The target is a response regulator from Holdemania massiliensis; the sequence shown may be one domain of it.

Target sequence: MMIRIMICDDQQQERKQLIRDVQQWCEKRTQPALIEFCENWPDLAEKIKSCKPDILIIANNGVAGLDLVTNALALMHKILWFSDLDFSLQAYRLCLSYFCKKPLTSAKVEYALDRIAEQR

Starting binder, a 63-residue minibinder: NPEVARLEREFKSAVKAGDLTEAKRVGMLLLREVQATGDPDASQRIYDMVQAELDALEEALRQ

Predicted complex (target, then binder):
Amino acid sequence: MMIRIMICDDQQQERKQLIRDVQQWCEKRTQPALIEFCENWPDLAEKIKSCKPDILIIANNGVAGLDLVTNALALMHKILWFSDLDFSLQAYRLCLSYFCKKPLTSAKVEYALDRIAEQR
Amino acid sequence: NPEVARLEREFKSAVKAGDLTEAKRVGMLLLREVQATGDPDASQRIYDMVQAELDALEEALRQ
Repeated sequence: MMIRIMICDDQQQERKQLIRDVQQWCEKRTQPALIEFCENWPDLAEKIKSCKPDILIIANNGVAGLDLVTNALALMHKILWFSDLDFSLQAYRLCLSYFCKKPLTSAKVEYALDRIAEQR
Repeated sequence: NPEVARLEREFKSAVKAGDLTEAKRVGMLLLREVQATGDPDASQRIYDMVQAELDALEEALRQ
């Protein structure tokens, strides 16, 4: 029972750390997973339409991240959003699965994944 | 912040009463107020609390 996790982040070092944190979460749960990544909307949109992930993580900073989240919500629901800006109200209004303000830590990534894994 | 504190009490009261519609309404007002303080750690704390309480209330109401 493999799950698909997509990570969208245009900052290479942060994206590599996110991939490691997601891998660790999957290992902890003994969860087989396919982890993919992208950096921008055109690439993300193509990948969602080709094969919708079970979980989408968006970590592009600022308004670019908000735009990605807003666009992606038209196509899927299980979206985790990490931002350098405080978008907690916006995430609530969007009925987003989970939002967390950076800086990222392994604990924050683990908590977000635990939250979304408990949701329907 | 006295307005944030008041709204947090109202939110928790609505949750305790099982009133999902009121809890959602007050939760939004609470998040708006705490975000206006410019304290992102407080905003995150409130967001986490509101989301967790609403999730638990929705699950309880589903039976």

All structures and outcomes described here were computed, not measured, and any of them could be mistaken.

### Design 1: Q51E

The first mutation replaced Q51, in the binder's helix 3, with glutamate. In the starting design, which served as the first reference, Q51 sat at the edge of the interface, close to the target's Y92, L96, S97 and R115 but without a firm contact to any of them.

Variant Q51E behaved as a badly compromised binder in the predictions, and the reference was unchanged. The model found no reliable placement for it on the target. A negative charge near the target's R115 might have been expected to help, so the contacts do not explain the loss.

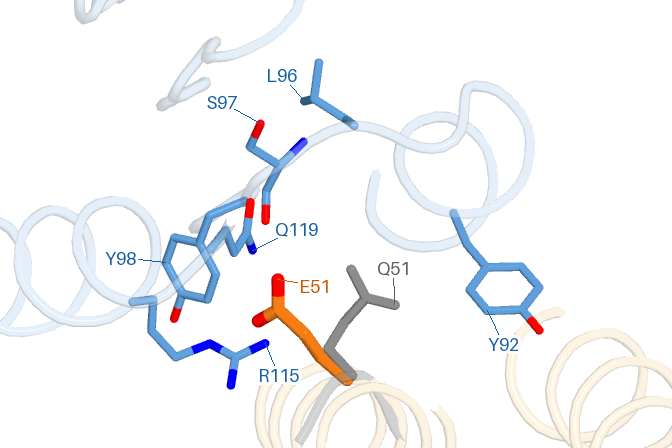
Q51E, with the variant laid onto the earlier design's pose: old side chain gray, new one orange, and target residues, including Y92, L96, S97 and R115, blue. Here and below, any dashes link polar atoms that lie close in one sampled model; only those that persist from model to model count as bonds in the text.

### Design 2: S43H

S43 lies near the start of the binder's helix 3, where its small hydroxyl side chain hydrogen-bonded to the target's D86, a loop residue. The mutation put histidine there.

Owing to S43H, the complex was predicted to weaken greatly, so serine stayed. H43 still hydrogen-bonded to D86, packed against it and added a hydrogen bond to the target's S88. Around it, however, the binder's Q35 shifted its packing from D86 to L89, and the binder's Y47 lost its packing on A91. The larger ring probably disturbed its neighbors more than its extra hydrogen bond repaid.

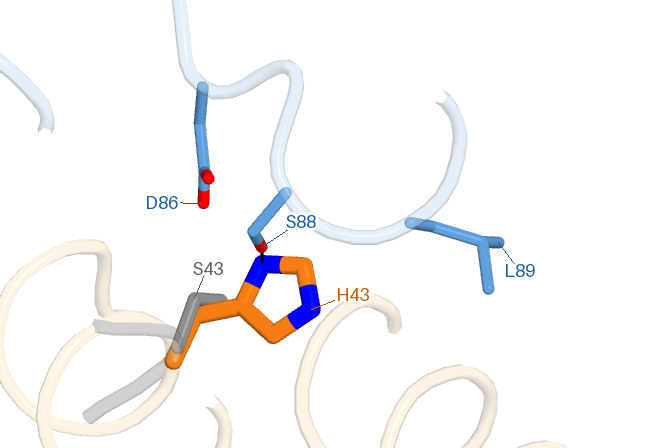
S43H beside the target's D86, S88 and L89.

### Design 3: M28A

M28 is in the binder's helix 2, where its long, nonpolar side chain packed on the target's Y92. The mutation cut it back to alanine.

What happened to predicted binding with M28A is that it went up by a large margin, and the mutation was carried forward into a new reference. A28 still packed on Y92, and the binder's L31, one helical turn along, now also packed on the target's L89. A likely reason is that the smaller side chain left room for L31 to settle closer.

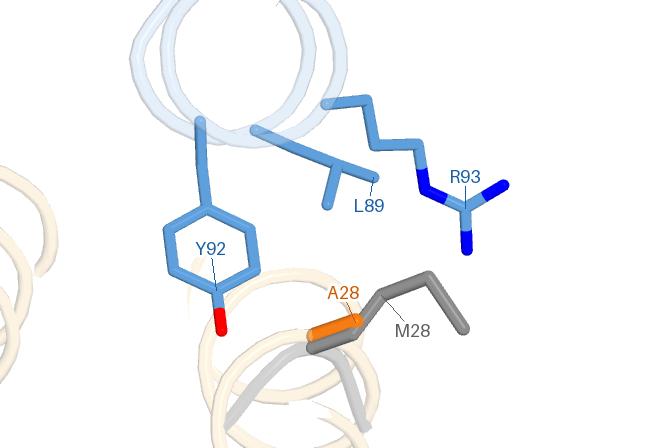
M28A beside the target's L89, Y92 and R93.

### Design 4: Y47F

Y47, in the binder's helix 3, packed on the target's S88, A91, Y92, Y98 and F99, and its side chain also hydrogen-bonded to the backbone of F99. Phenylalanine keeps the aromatic ring but has no hydroxyl.

Binding was evaluated computationally for Y47F, which was predicted to hurt it severely; Y47 was retained. F47 packed on the same five target residues, and only the hydrogen bond to F99 was gone. That points to the hydroxyl as an important part of this residue's role, since a polar group on the target was probably left without its partner.

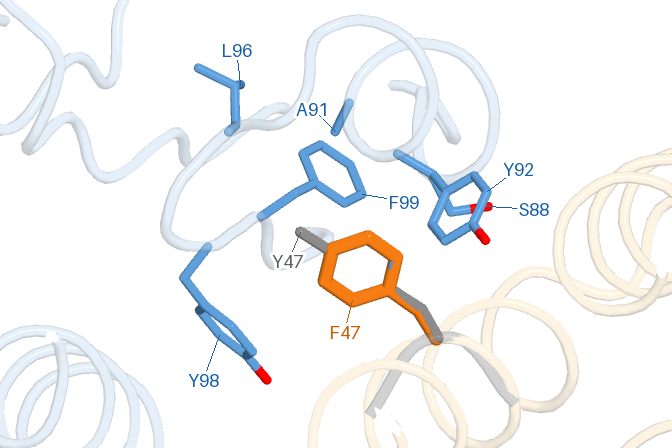
Y47F among the target's S88, A91, Y92, L96, Y98 and F99.

### Design 5: Q44R

Q44, also in helix 3 of the binder, met the edge of a target strand. Its side chain hydrogen-bonded to Y98 and to the backbone of F99 and K101, and it packed on C100. The mutation introduced arginine.

Predicted binding with Q44R worsened greatly, and the reference stood. The binder moved to a different pose, in which R44 came only loosely near the target's R4. Glutamine's neutral amide can both donate and accept hydrogen bonds, whereas arginine's side chain can only donate them, which may be why it could not take over this role.

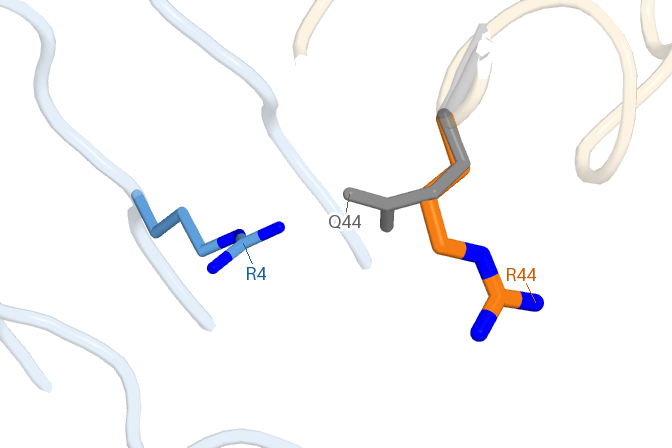
Q44R near the target's R4, with the old binder laid onto the new pose.

### Design 6: Y47V

This mutation returned to Y47, with its packing on the target's S88, A91, Y92, Y98 and F99 and its hydrogen bond to the F99 backbone. Valine is nonpolar but much smaller, with neither ring nor hydroxyl.

Variant Y47V behaved as a far poorer binder by prediction, and tyrosine stayed in place. No dependable pose emerged. Valine is probably too small to fill the space the aromatic ring had occupied, and it cannot make the hydrogen bond either.

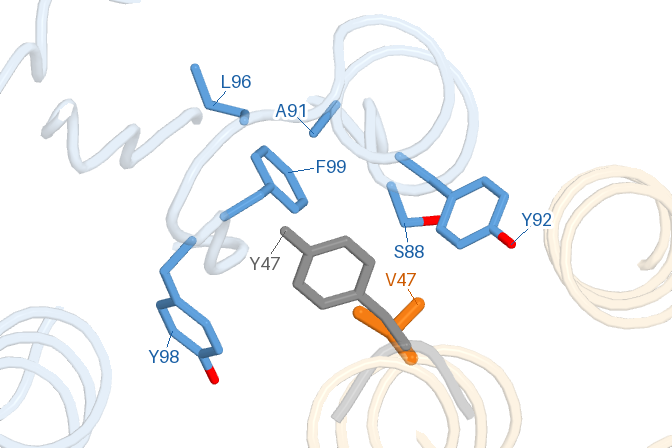
Y47V, laid onto the earlier design's pose, near the target's S88, A91, Y92, L96, Y98 and F99.

### Design 7: A28Y

The alanine now at position 28 packed on the target's Y92. The mutation replaced it with tyrosine, a large aromatic side chain facing another aromatic one.

Owing to A28Y, the complex was predicted to weaken, plainly though not drastically, and A28 was kept. Y28 packed on both L89 and Y92 of the target. In exchange, the binder's L31 lost its packing on L89, and Q35 lost its hydrogen bond to the target's Q90; R32 also moved away from the like-charged R93. The bulk of tyrosine probably won its own contacts at its neighbors' expense.

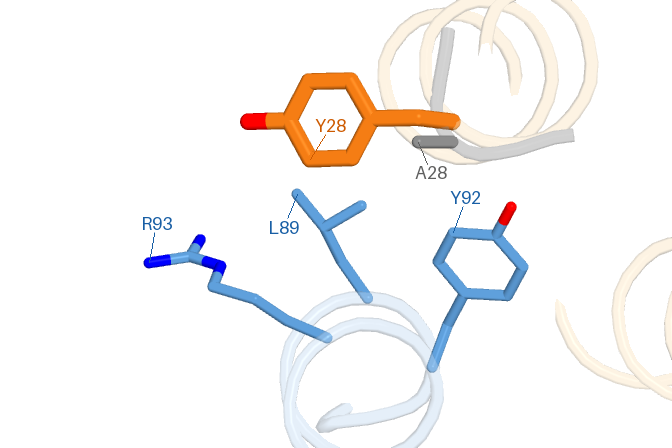
A28Y beside the target's L89, Y92 and R93.

### Design 8: K24M

K24 is near the start of the binder's helix 2. Its recorded contact was a hydrogen bond from its own backbone, not its side chain, to the target's Y92. Methionine is of similar length but uncharged.

What happened to binding with K24M, according to the predictions, is that it went down sharply, and lysine remained. The model could not place the variant with confidence. Since methionine also has a backbone able to form such a bond, the contacts do not account for the result.

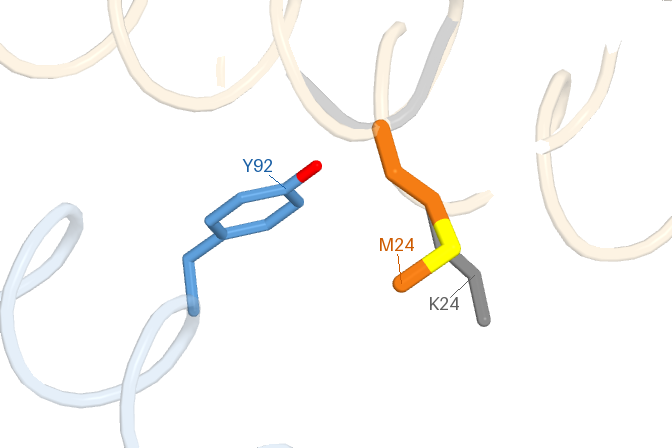
K24M, laid onto the earlier design's pose, near the target's Y92.

### Design 9: G27A

G27, in the binder's helix 2, came near the target's Y92 but made little contact with it. The mutation to alanine added a single methyl group.

Binding was evaluated in the model for G27A, which was predicted to help it by a clear but moderate amount, so the mutation joined M28A in the reference. A27 now packed on Y92, while at the far end of the binder R62 lost its packing on the target's R120. The small nonpolar addition against an aromatic ring is the likely source of the gain.

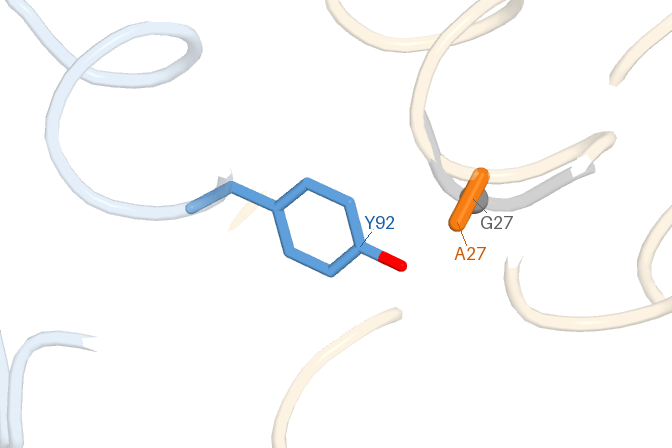
G27A beside the target's Y92.

### Design 10: S43Q

S43 still hydrogen-bonded to the target's D86. Glutamine is also polar and uncharged, but longer.

Predicted binding with S43Q worsened by a wide margin, and the reference kept its serine. The modelled complex had no trustworthy pose. Glutamine can hydrogen-bond to an acid, so its size is a likelier problem than its polarity.

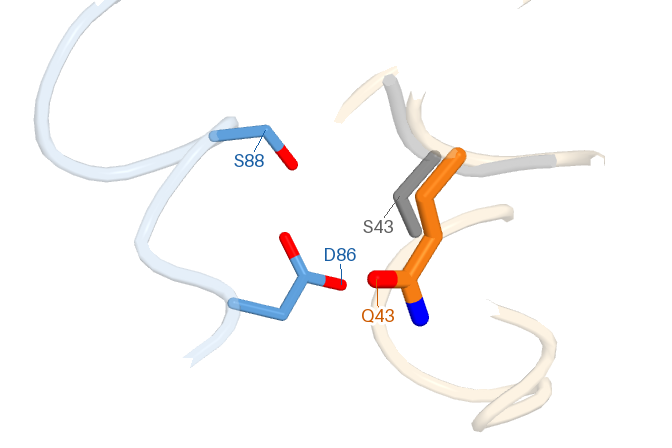
S43Q, laid onto the earlier design's pose, near the target's D86 and S88.

### Design 11: A52Y

A52, in the binder's helix 3, sat at the margin of the interface, within loose reach of the target's R115. The mutation installed a tyrosine.

Variant A52Y behaved as a somewhat compromised binder in the predictions, a plain loss rather than a collapse, and alanine stayed. Y52 was no better engaged than A52 had been, with only slight contact to R115. The contacts do not show why binding should suffer.

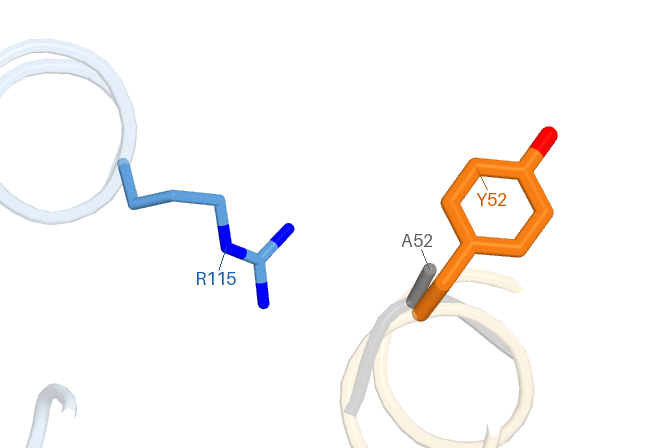
A52Y beside the target's R115.

### Design 12: L31Q

L31, in the middle of the binder's helix 2, packed on the target's L89 and Y92. Glutamine is of comparable size but polar.

Owing to L31Q, the complex was predicted to weaken severely, and leucine was retained. Q31 hydrogen-bonded to the target's S88 and packed on S88 and L89, but the contact with Y92 disappeared. A polar side chain probably suits this nonpolar spot poorly, even with a new hydrogen bond.

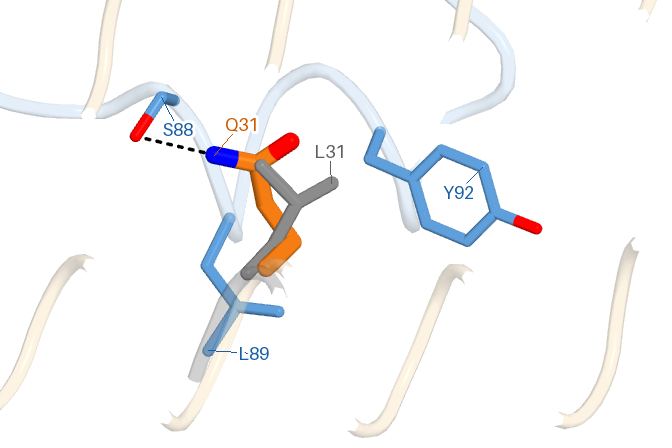
L31Q beside the target's S88, L89 and Y92.

### Design 13: L31M

The same leucine, packed on the target's L89 and Y92, was next exchanged for methionine, which is also nonpolar but unbranched and more flexible.

What happened to predicted binding with L31M is that it went down greatly, so L31 stayed. The binder settled elsewhere on the target, with M31 against M2, A33 and L34. Nonpolar character alone was evidently not enough in the model; leucine's branched shape may matter too.

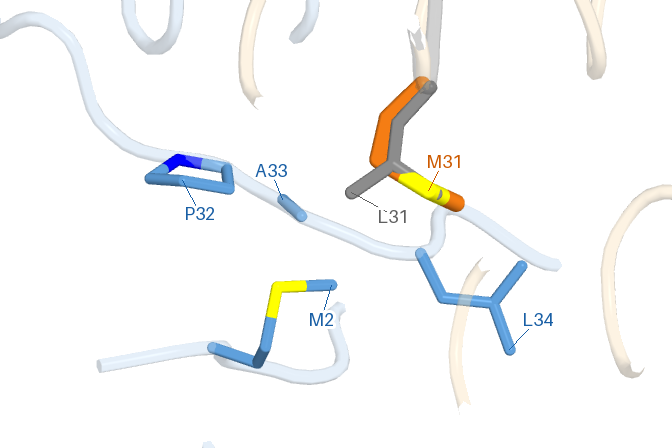
L31M near the target's M2, P32, A33 and L34, with the old binder laid onto the new pose.

### Design 14: Y47W

Y47 continued to pack on the target's S88, A91, Y92, Y98 and F99 and to hydrogen-bond to the F99 backbone. Tryptophan offers a larger aromatic surface.

Binding was evaluated computationally for Y47W, which was predicted to hurt it badly, and the reference was unchanged. W47 packed on S88, A91, Y98 and F99, but lost both Y92 and the hydrogen bond to F99. The wider ring system probably fits less well and does not replace the tyrosine's hydroxyl.

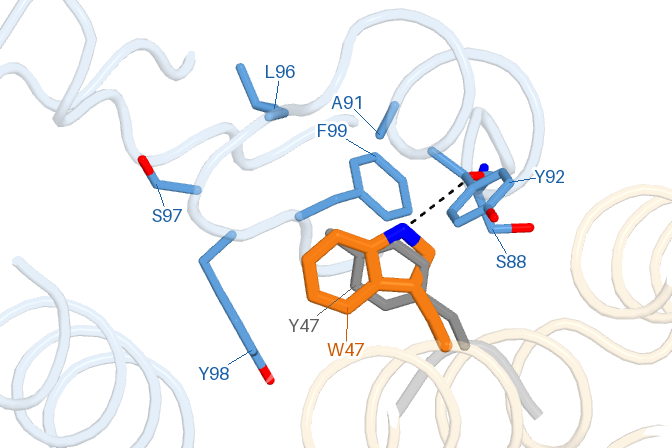
Y47W among the target's S88, A91, Y92, L96, S97, Y98 and F99.

### Design 15: V50L

V50, in the binder's helix 3, packed on the target's Y92. Leucine is nonpolar too, and only one carbon larger.

Predicted binding with V50L worsened substantially, and valine was kept. L50 held no lasting contact with the target, although the binder's L31 gained packing on S88. The extra bulk may have been too much for the space beside Y92.

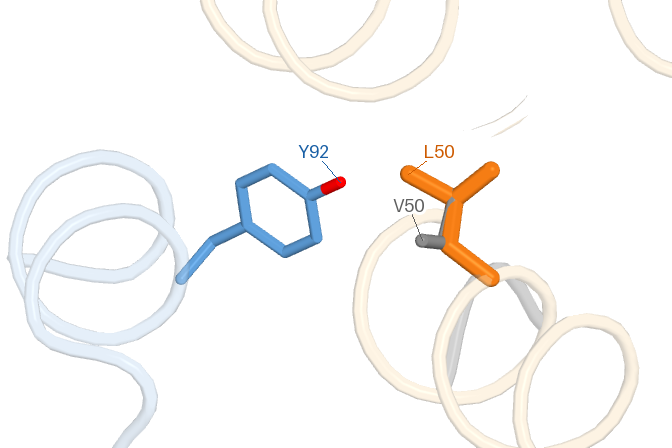
V50L beside the target's Y92.

### Design 16: S43L

S43, hydrogen-bonded to the target's D86, was changed to leucine, a larger and wholly nonpolar side chain.

Variant S43L behaved as a severely compromised binder by prediction, and serine stayed. No convincing pose was obtained. Leucine cannot hydrogen-bond to the acidic D86 through its side chain, and it is also bulkier than serine.

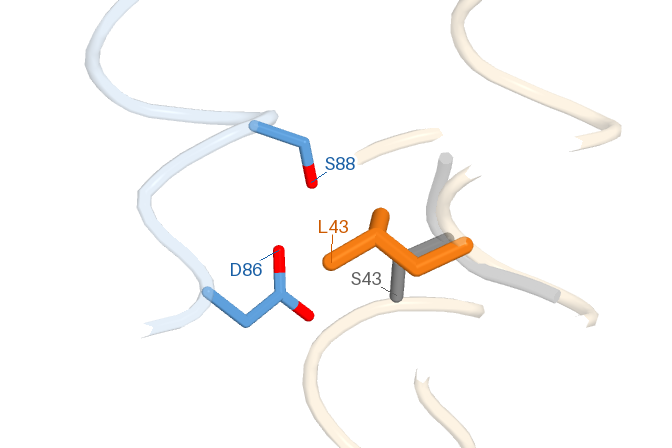
S43L, laid onto the earlier design's pose, near the target's D86 and S88.

### Design 17: L31D

L31, packed on the target's L89 and Y92, was replaced with aspartate, which is shorter and negatively charged.

Owing to L31D, the complex was predicted to weaken drastically, and the reference stood. The model offered no secure arrangement. A charge placed against nonpolar and aromatic side chains probably costs more than it can recover.

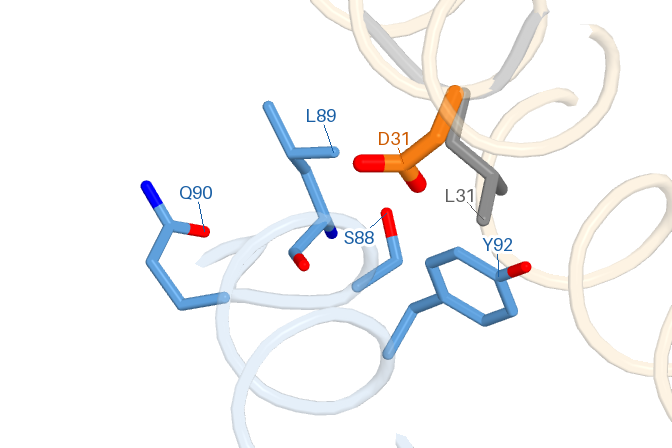
L31D, laid onto the earlier design's pose, near the target's S88, L89, Q90 and Y92.

### Design 18: Q51M

Q51 still lay loosely near the target's Y92, L96, S97 and R115. This mutation gave the position a nonpolar side chain of similar length.

What happened to binding with Q51M, in the predictions, is that it went up, clearly but not dramatically, and the mutation was carried forward. M51 stayed near the same four residues without a firm contact, and the binder's Y47 lost its packing on A91. The contacts therefore explain little, though a nonpolar side chain may be more at ease near Y92 and L96.

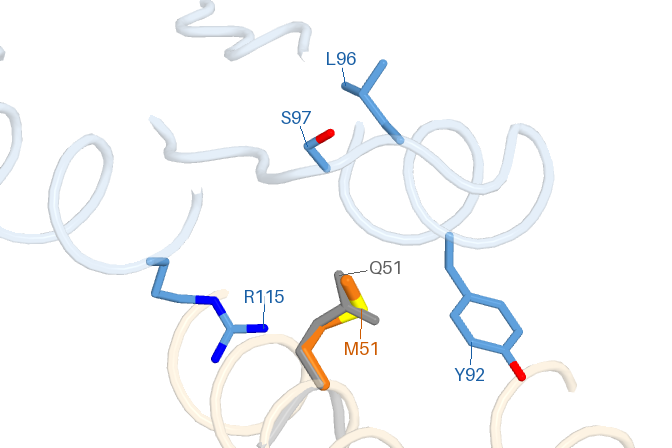
Q51M beside the target's Y92, L96, S97 and R115.

### Design 19: Q44E

In the current reference, Q44 hydrogen-bonded to the backbone of the target's F99 and K101 and packed on C100. Glutamate has nearly the same shape but carries a negative charge.

Binding was evaluated in the model for Q44E, which was predicted to hurt it greatly, and glutamine stayed. No credible pose resulted. Glutamate lacks the amide's ability to donate hydrogen bonds, which may matter more here than any attraction to the nearby K101.

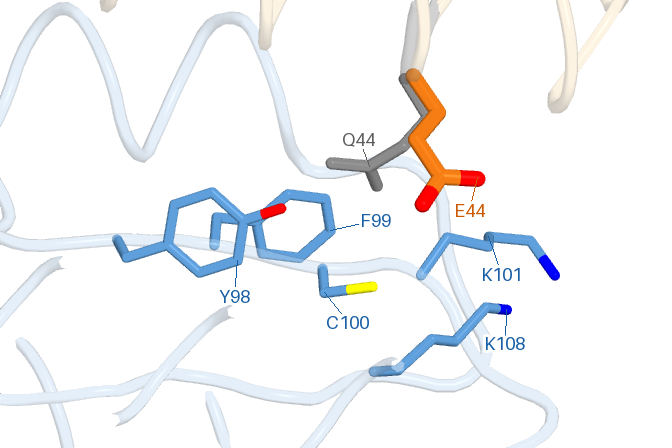
Q44E, laid onto the earlier design's pose, near the target's Y98, F99, C100, K101 and K108.

### The best design

The best design overall was the starting binder with G27A + M28A + Q51M, predicted to bind far better than the start and modelled in a confident pose.

Final binder sequence: NPEVARLEREFKSAVKAGDLTEAKRVAALLLREVQATGDPDASQRIYDMVMAELDALEEALRQ

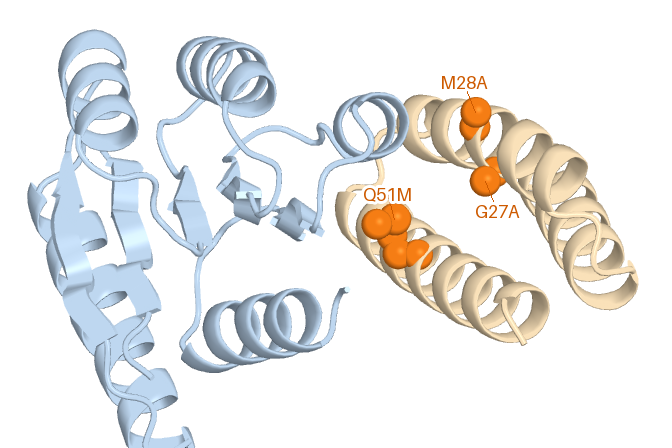
The whole final complex, with the target pale blue, the binder pale orange, and the side chains that differ from the start shown as orange spheres.

### What this target wants from a binder

The predictions favor a binder built around the target's Y92, with small, nonpolar side chains close against it. Alanine did well at positions 27 and 28, where it outperformed glycine and both methionine and tyrosine, respectively. Valine was preferred to leucine at 50. Position 31 needs leucine itself: polar, charged and even methionine replacements were all predicted to be far worse.

Beside this patch, the predictions favor side chains that pair precisely with polar groups. Position 47 wants tyrosine, for both its ring and its hydroxyl; phenylalanine, tryptophan and valine each lost at least one of these contributions. Position 44 wants glutamine's neutral amide facing the backbone of F99 and K101, since neither a positive nor a negative replacement was tolerated. Position 43 wants a small hydroxyl side chain near D86; histidine, glutamine and leucine all fared far worse, whether or not they could hydrogen-bond.

At the margins the lessons are less certain. Position 51 favored methionine over glutamine and strongly disfavored glutamate, without a contact that explains why. Lysine at 24 and alanine at 52 are best left alone, though each was tested only once and neither result is explained. The salt bridge from the binder's D55 to the target's R115, and the contacts of D48 with Y98, were never tested, so their importance remains open.

What to avoid, then, is bulk beside Y92 or D86, charge at positions 31, 44 and 51, and any trade that wins one new contact by unsettling its neighbors.